Interviewer: The target is an ERCC4 domain-containing protein from bacteria, with the sequence MMTVVIDTREQEGYSFSAPSIRRKLEAGDYSLEGFEDWVAVERKSMADFVSTVVRGRKRFHKELQKLRDYDAACVVVEGNFRDLLEGRYLSDVHPNALAGTIASIIIDFGVPVYFCSDRQASCLFTETFLSRFYRRFAPCHEKEKPPSDSGDV

The starting minibinder is MSKKRKIIFLEVKDKDGKIVGNFLGLLKENKKDKSKLISPFHIVRPDGERIIISGSFTVKEIIAILRKLKEEGLLSSVEDIIKEVREFVEELNK

Predicted structure:
Amino acid sequence: MMTVVIDTREQEGYSFSAPSIRRKLEAGDYSLEGFEDWVAVERKSMADFVSTVVRGRKRFHKELQKLRDYDAACVVVEGNFRDLLEGRYLSDVHPNALAGTIASIIIDFGVPVYFCSDRQASCLFTETFLSRFYRRFAPCHEKEKPPSDSGDV
Amino acid sequence: MSKKRKIIFLEVKDKDGKIVGNFLGLLKENKKDKSKLISPFHIVRPDGERIIISGSFTVKEIIAILRKLKEEGLLSSVEDIIKEVREFVEELNK
């Protein structure tokens, strides 16, 4: 059974169905116990994401350089992609700048960005992402059989 | 692709071929200290207990850890794992 690691700086961590512990992470907000240097999820609210593009580029660039070295990493955004495209956020930044930043994260750093609509969906996706990594890299012994309903492509 | 990693998976078997555990080792270079590798090692026991050894270690420390695990009966053989560790280091140094 996987144990999710919640970074100590994440004040209101997600409530996962899997067990969780709090531990300082080098990068990201969520990881797995025993895989802290291998898998990470960076959480952003829509406001955080917009603020990052407007004011936080250097700090986020350093974070992405760390995440690039992970075997699996992603950014989850607690917001709707249509709201981003239609400018439904508190900032004068043009949607094209936000879209360009998303493309840069993906192409230049190899880190996927997922718009998960809201916090509950972002939590579910974060747990799903970490669970998939766990299944791939912690193959089960007989007593730890994988879930039969894995959603393989 | 600039990322290099090593995945070592071994079903630990007794002399009769019965599985008595699993070993998973993940290895990558430590870019902050190239004399070390970042790992976790996971040993899963038949009863489902998981022993996790994670951190940044030199090759000598990795070998010592593996041999200690063998001495404690958690691994039946470590020489194949040690061989894969050394080969990975050779690849990193090319």
């Amino acid at each position: 059974m996987m144990t999710v690691v919640i970074d100590t700086r994440e004040q209101e961590g997600y409530s996962f169905s899997a067990p969780s512990i709090r531990r300082k992470l080098e990068a990201g907000d969520y990881s797995l116990e025993g895989f802290e240097d291998w898998v990470a999820v960076e959480r952003k609210s829509m406001a955080d994401f917009v603020s990052t593009v407007v004011r936080g580029r250097k700090r986020f660039h350093k974070e992405l350089q760390k995440l690039r070295d992970y075997d699996a990493a992603c950014v989850v955004v607690e917001g709707n992609f249509r709201d981003l495209l239609e400018g439904r956020y508190l900032s004068d930044v043009h949607p094209n700048a936000l879209a360009g930043t998303i493309a840069s994260i993906i192409i230049d750093f190899g880190v996927p960005v997922y718009f998960c609509s809201d916090r509950q969906a972002s939590c579910l996706f974060t747990e799903t992402f970490l669970s998939r990594f766990y299944r791939r890299f912690a193959p089960c012994h007989e007593k730890e059989k994988p879930p039969s309903d894995s959603g393989d492509v | 692709m600039s990322k290099k990693r090593k995945i070592i998976f071994l079903e630990v078997k007794d002399k009769d071929g019965k599985i008595v555990g699993n070993f998973l080792g993940l290895l990558k270079e430590n870019k902050k200290d190239k004399s070390k590798l970042i790992s976790p090692f996971h040993i899963v026991r038949p009863d489902g207990e998981r022993i996790i050894i994670s951190g940044s270690f030199t090759v000598k420390e990795i070998i010592a850890i593996l041999r200690k695990l063998k001495e404690e009966g958690l691994l039946s053989s470590v020489e194949d794992i040690i061989k894969e560790v050394r080969e990975f280091v050779e690849e990193l140094n090319k």

Designer: All structures and binding outcomes here are computer predictions, not measurements.

Interviewer: The first step is P40V, in the binder's third strand. With Pro40, the design has no reliable docking position. Is the replacement likely to harm binding?

Designer: No, it is predicted to help greatly, and becomes the baseline. Val40 rests against the target's Phe35 and Trp38. It probably provides a compact hydrophobic contact while restoring the backbone NH that proline denies the strand.

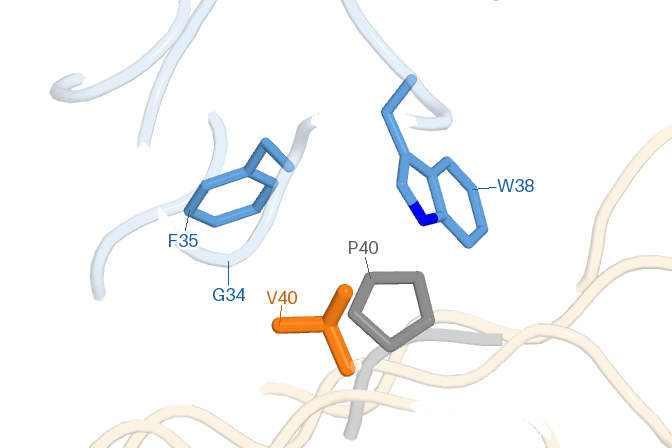
P40V near the target's Gly34, Phe35 and Trp38, with the old side chain gray, the new one orange and target residues blue. Dashes in these pictures mark polar contacts in a single prediction; the text follows the consensus of the predictions, so the two can differ.

Interviewer: In the second strand, Leu27 only grazes the target's Trp38. Which should bind more tightly, L27K or the baseline?

Designer: The baseline. Lys27 reaches the target's Asp37 backbone, Trp38 and Asp71, but the binder shifts, and its Leu24 and Leu26 lose aromatic partners. The contacts gained apparently fail to compensate.

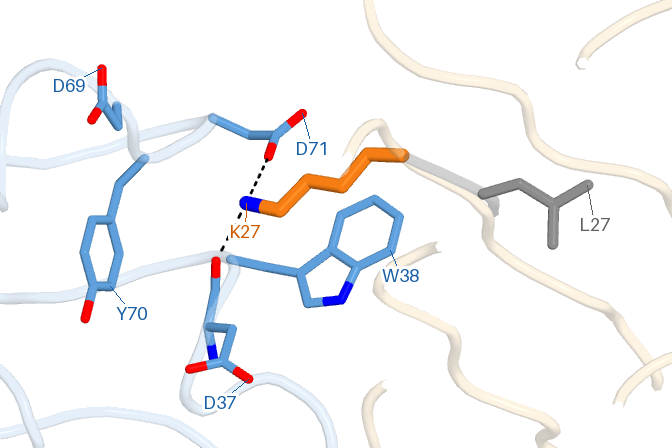
L27K with the target's Asp37, Trp38 and Asp71.

Interviewer: The binder's loop residue Lys31 forms a salt bridge with the target's Asp69. Does K31A weaken or strengthen the predicted grip?

Designer: It weakens it. Alanine makes no lasting contact and the binder moves, suggesting that the charge pair helps position it.

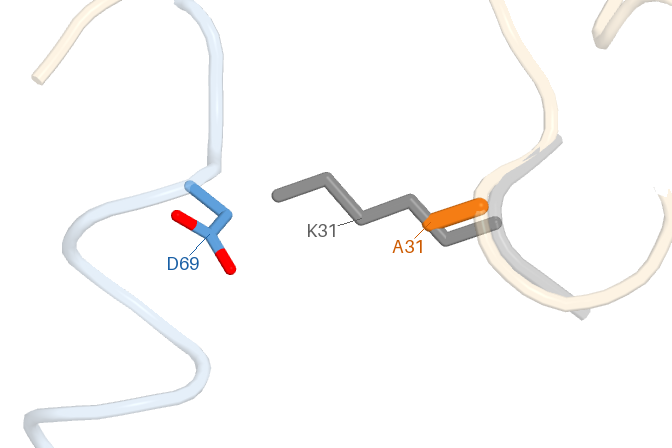
K31A with the target's Asp69.

Interviewer: Back to Val40, against the target's Phe35 and Trp38. Is V40I likely to be harmful?

Designer: Yes, severely: the model no longer places the binder with confidence. Isoleucine adds just one carbon, so the fit here seems very tight.

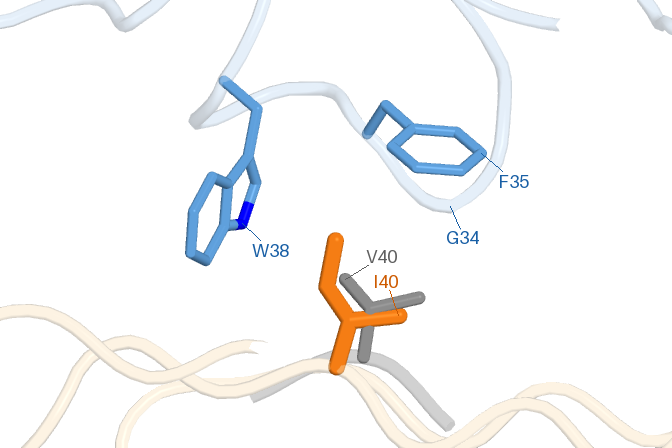
V40I with the target's Gly34, Phe35 and Trp38.

Interviewer: In the second strand, Lys28 hydrogen-bonds to the target's Asp37 backbone, lies against Trp38 and pairs with Asp71. How does K28L compare with the baseline?

Designer: The baseline is predicted to bind far better, and the variant finds no dependable placement. Leucine can imitate lysine's hydrocarbon stem, but lacks the charged tip that probably anchors it.

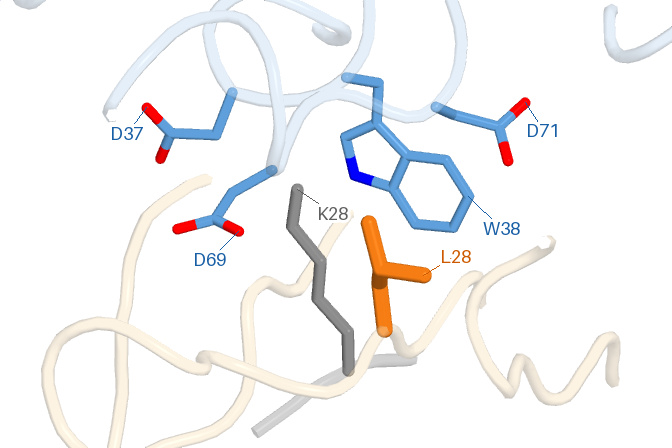
K28L with the target's Asp37, Trp38 and Asp71.

Interviewer: Ser54, in the fourth strand, sits against the target's Gly34. What does S54D do to the modelled grip?

Designer: It weakens it drastically, leaving no credible complex. A negative charge may be unwelcome beside this acid-rich target loop.

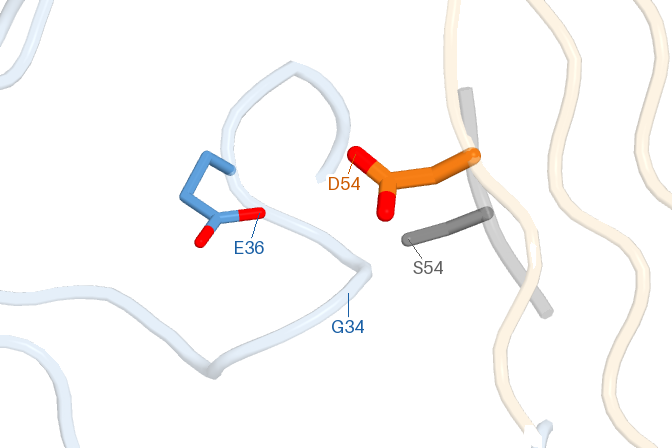
S54D with the target's Gly34 and Glu36.

Interviewer: The binder's loop residue Lys32 pairs with the target's Glu26. Is K32D likely to hurt?

Designer: Yes, likely harmful. Aspartate holds no steady contact, as expected when an acid replaces a glutamate's positive partner. The binder's Phe9 gains the target's Pro139, while its His42 loses Ala138.

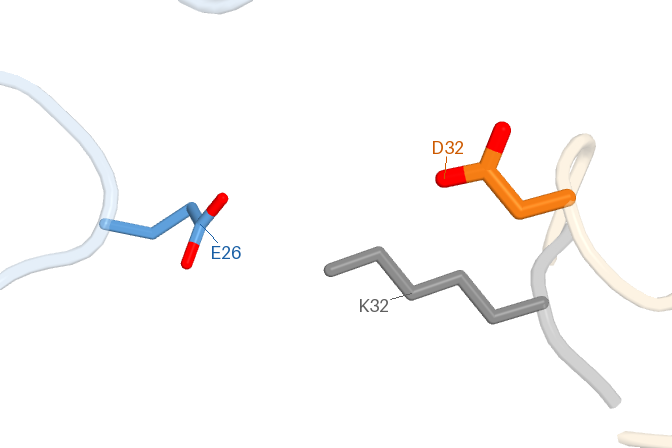
K32D with the target's Glu26.

Interviewer: Asn22, in the second strand, hydrogen-bonds to the target's Cys140 backbone. Is N22V or the baseline the tighter predicted binder?

Designer: They look equivalent, so the baseline stays. Valine leans on the target's Pro139, perhaps offsetting the lost hydrogen bond.

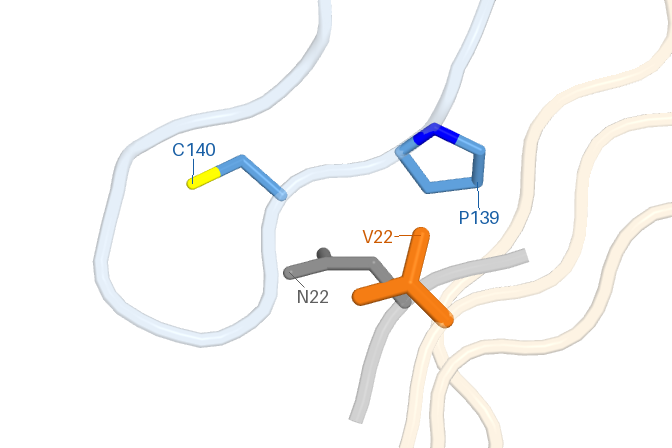
N22V with the target's Pro139 and Cys140.

Interviewer: V40F replaces the valine touching the target's Phe35 and Trp38. Should the grip weaken or strengthen?

Designer: It should weaken sharply, and the docking becomes unreliable. As with isoleucine, the side chain is probably too large, however hydrophobic.

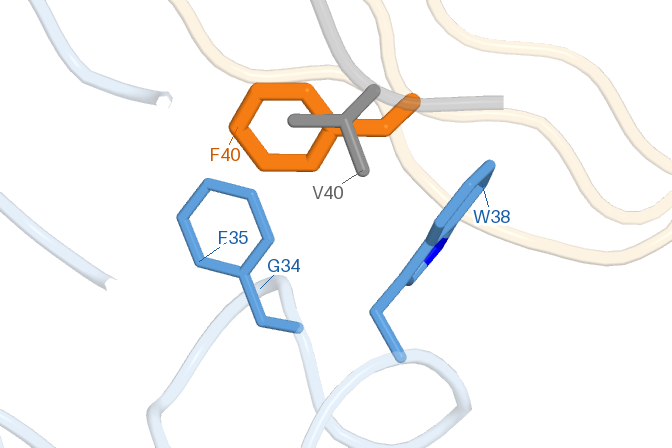
V40F with the target's Gly34, Phe35 and Trp38.

Interviewer: Is K32M, at the lysine paired with the target's Glu26, likely to impair binding?

Designer: Yes, likely so. Methionine finds no stable partner, though the binder's Val40 gains the target's Gly34. Neutral and acidic replacements both fall short, which points to the positive charge.

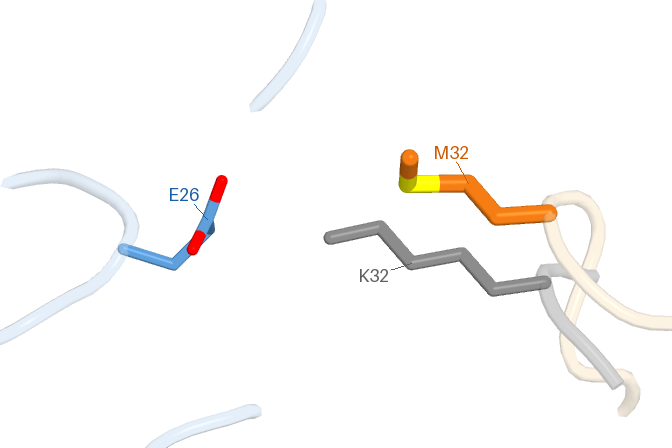
K32M with the target's Glu26.

Interviewer: K31M changes the lysine bridging to the target's Asp69. Which is expected to hold tighter, this variant or the baseline?

Designer: The baseline. Met31 has no persistent contact, and neighbouring Lys32 loses its bridge too, despite gains by the binder's Lys3 and Ile7. As with alanine, the missing charge is the likely cause.

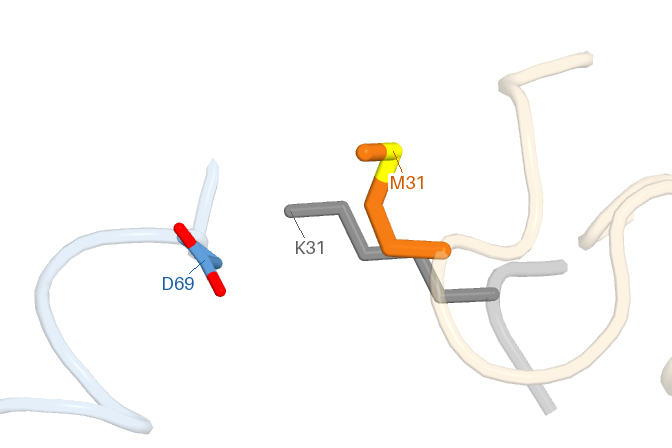
K31M with the target's Asp69.

Interviewer: Leu26, in the second strand, nestles among the target's Phe35, Trp38 and Phe137. Does L26W loosen or tighten the predicted hold?

Designer: It loosens it. Tryptophan keeps those partners and adds Phe133, but the binder's Leu24 loses the target's Phe137. The larger ring may crowd its neighbour out.

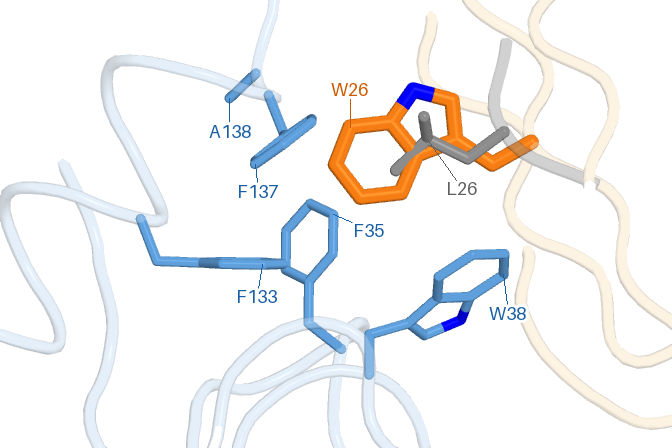
L26W with the target's Phe35, Trp38, Phe133 and Phe137.

Interviewer: Phe23, on the same strand, has no regular contact with the target. Is F23E likely to be harmful?

Designer: No, likely neutral, and the baseline stands. Glutamate just brushes the target's Pro139, and the binder's His42 loses Ala138. Position 23 seems peripheral.

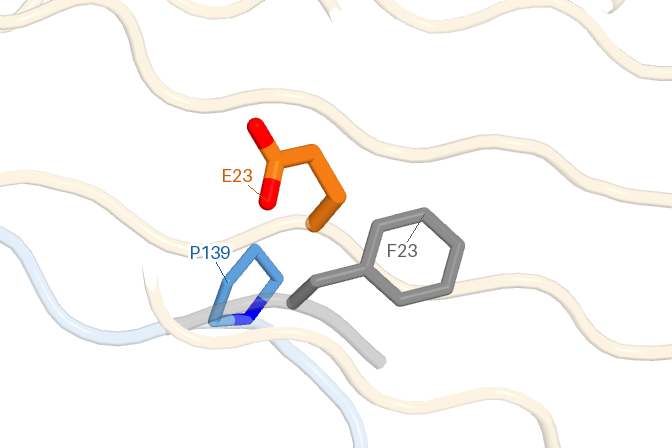
F23E with the target's Pro139.

Interviewer: Ile52, in the fourth strand, lies against the target's Gly34. Which should bind better, I52L or the baseline?

Designer: The I52L variant, which becomes the baseline. Leucine still touches Gly34, and the binder's Lys3 gains the target's Asp69. Branching farther from the backbone may suit this loop, though the contacts do not settle why.

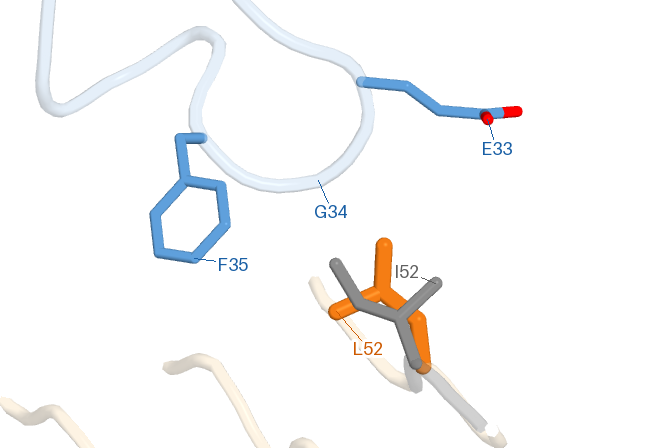
I52L with the target's Glu33, Gly34 and Phe35.

Interviewer: Arg50, on that strand, hydrogen-bonds to the target's Tyr134 and Pro139 backbone, and pairs with Glu144. How does R50Y affect the computed grip?

Designer: It weakens it greatly, and no trustworthy binding position remains. Tyrosine probably cannot reproduce arginine's charge and multiple hydrogen-bond donors.

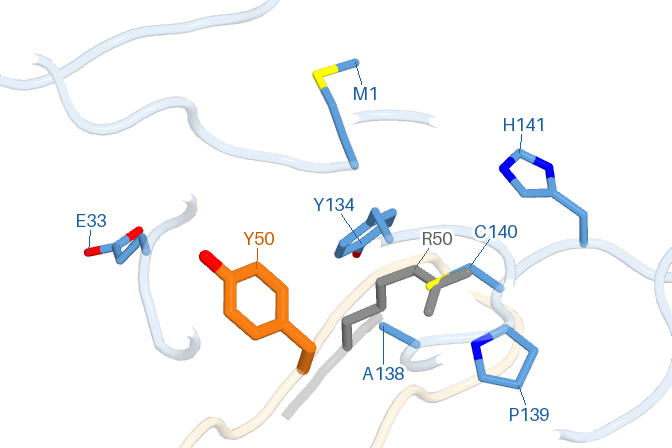
R50Y with the target's Tyr134 and Pro139.

Interviewer: Ile38, in the third strand, contacts the target's Asp37 and Trp38. Is I38T likely to damage binding?

Designer: No, likely beneficial, and it is kept. Threonine retains both contacts, and the binder's Arg45 backbone gains a hydrogen bond to the target's His141. A smaller, more polar branched residue may sit more comfortably beside an aspartate.

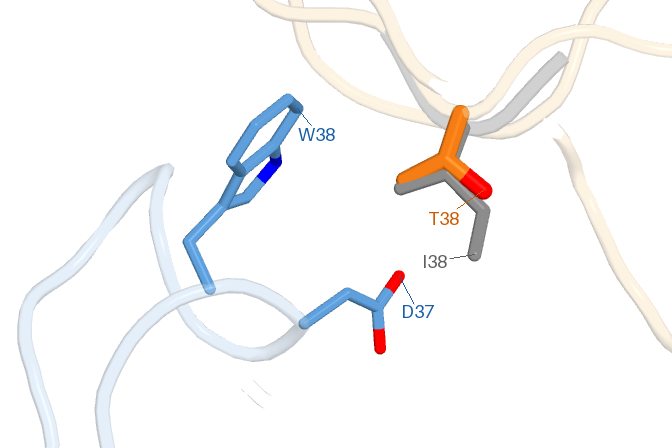
I38T with the target's Asp37 and Trp38.

Interviewer: Which design is best overall?

Designer: P40V+I52L+I38T, which has a confidently modelled interface and is predicted to bind far better than the start. Its sequence is MSKKRKIIFLEVKDKDGKIVGNFLGLLKENKKDKSKLTSVFHIVRPDGERILISGSFTVKEIIAILRKLKEEGLLSSVEDIIKEVREFVEELNK

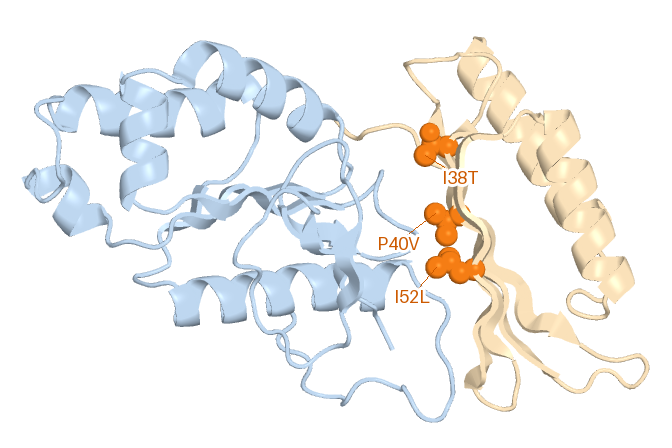
The final complex, with the target pale blue, the binder pale orange and the changed side chains as orange spheres.

Interviewer: What does this target want from a binder?

Designer: The predictions favor closely fitted hydrophobic side chains against the target's Phe35, Trp38 and Phe137: valine at binder position 40 and leucine at 26, supported by Leu24. Along the target's loop from Glu33 to Trp38, they prefer leucine at 52, serine at 54 and threonine at 38.

Around that patch they favor positive charges, with the binder's Lys28, Lys31 and Lys32 meeting the target's Asp71, Asp69 and Glu26, respectively. The binder's Arg50 supplies hydrogen bonds to the target's Tyr134 and Pro139, and the backbone at binder positions 45, 46 and 48 engages the target's His141.

Binder positions 22 and 23 each tolerate the replacement tried. The predictions argue against proline or anything larger than valine at 40, tryptophan at 26, lysine at 27, aspartate at 54, and giving up the positive charge at 28, 31, 32 or 50.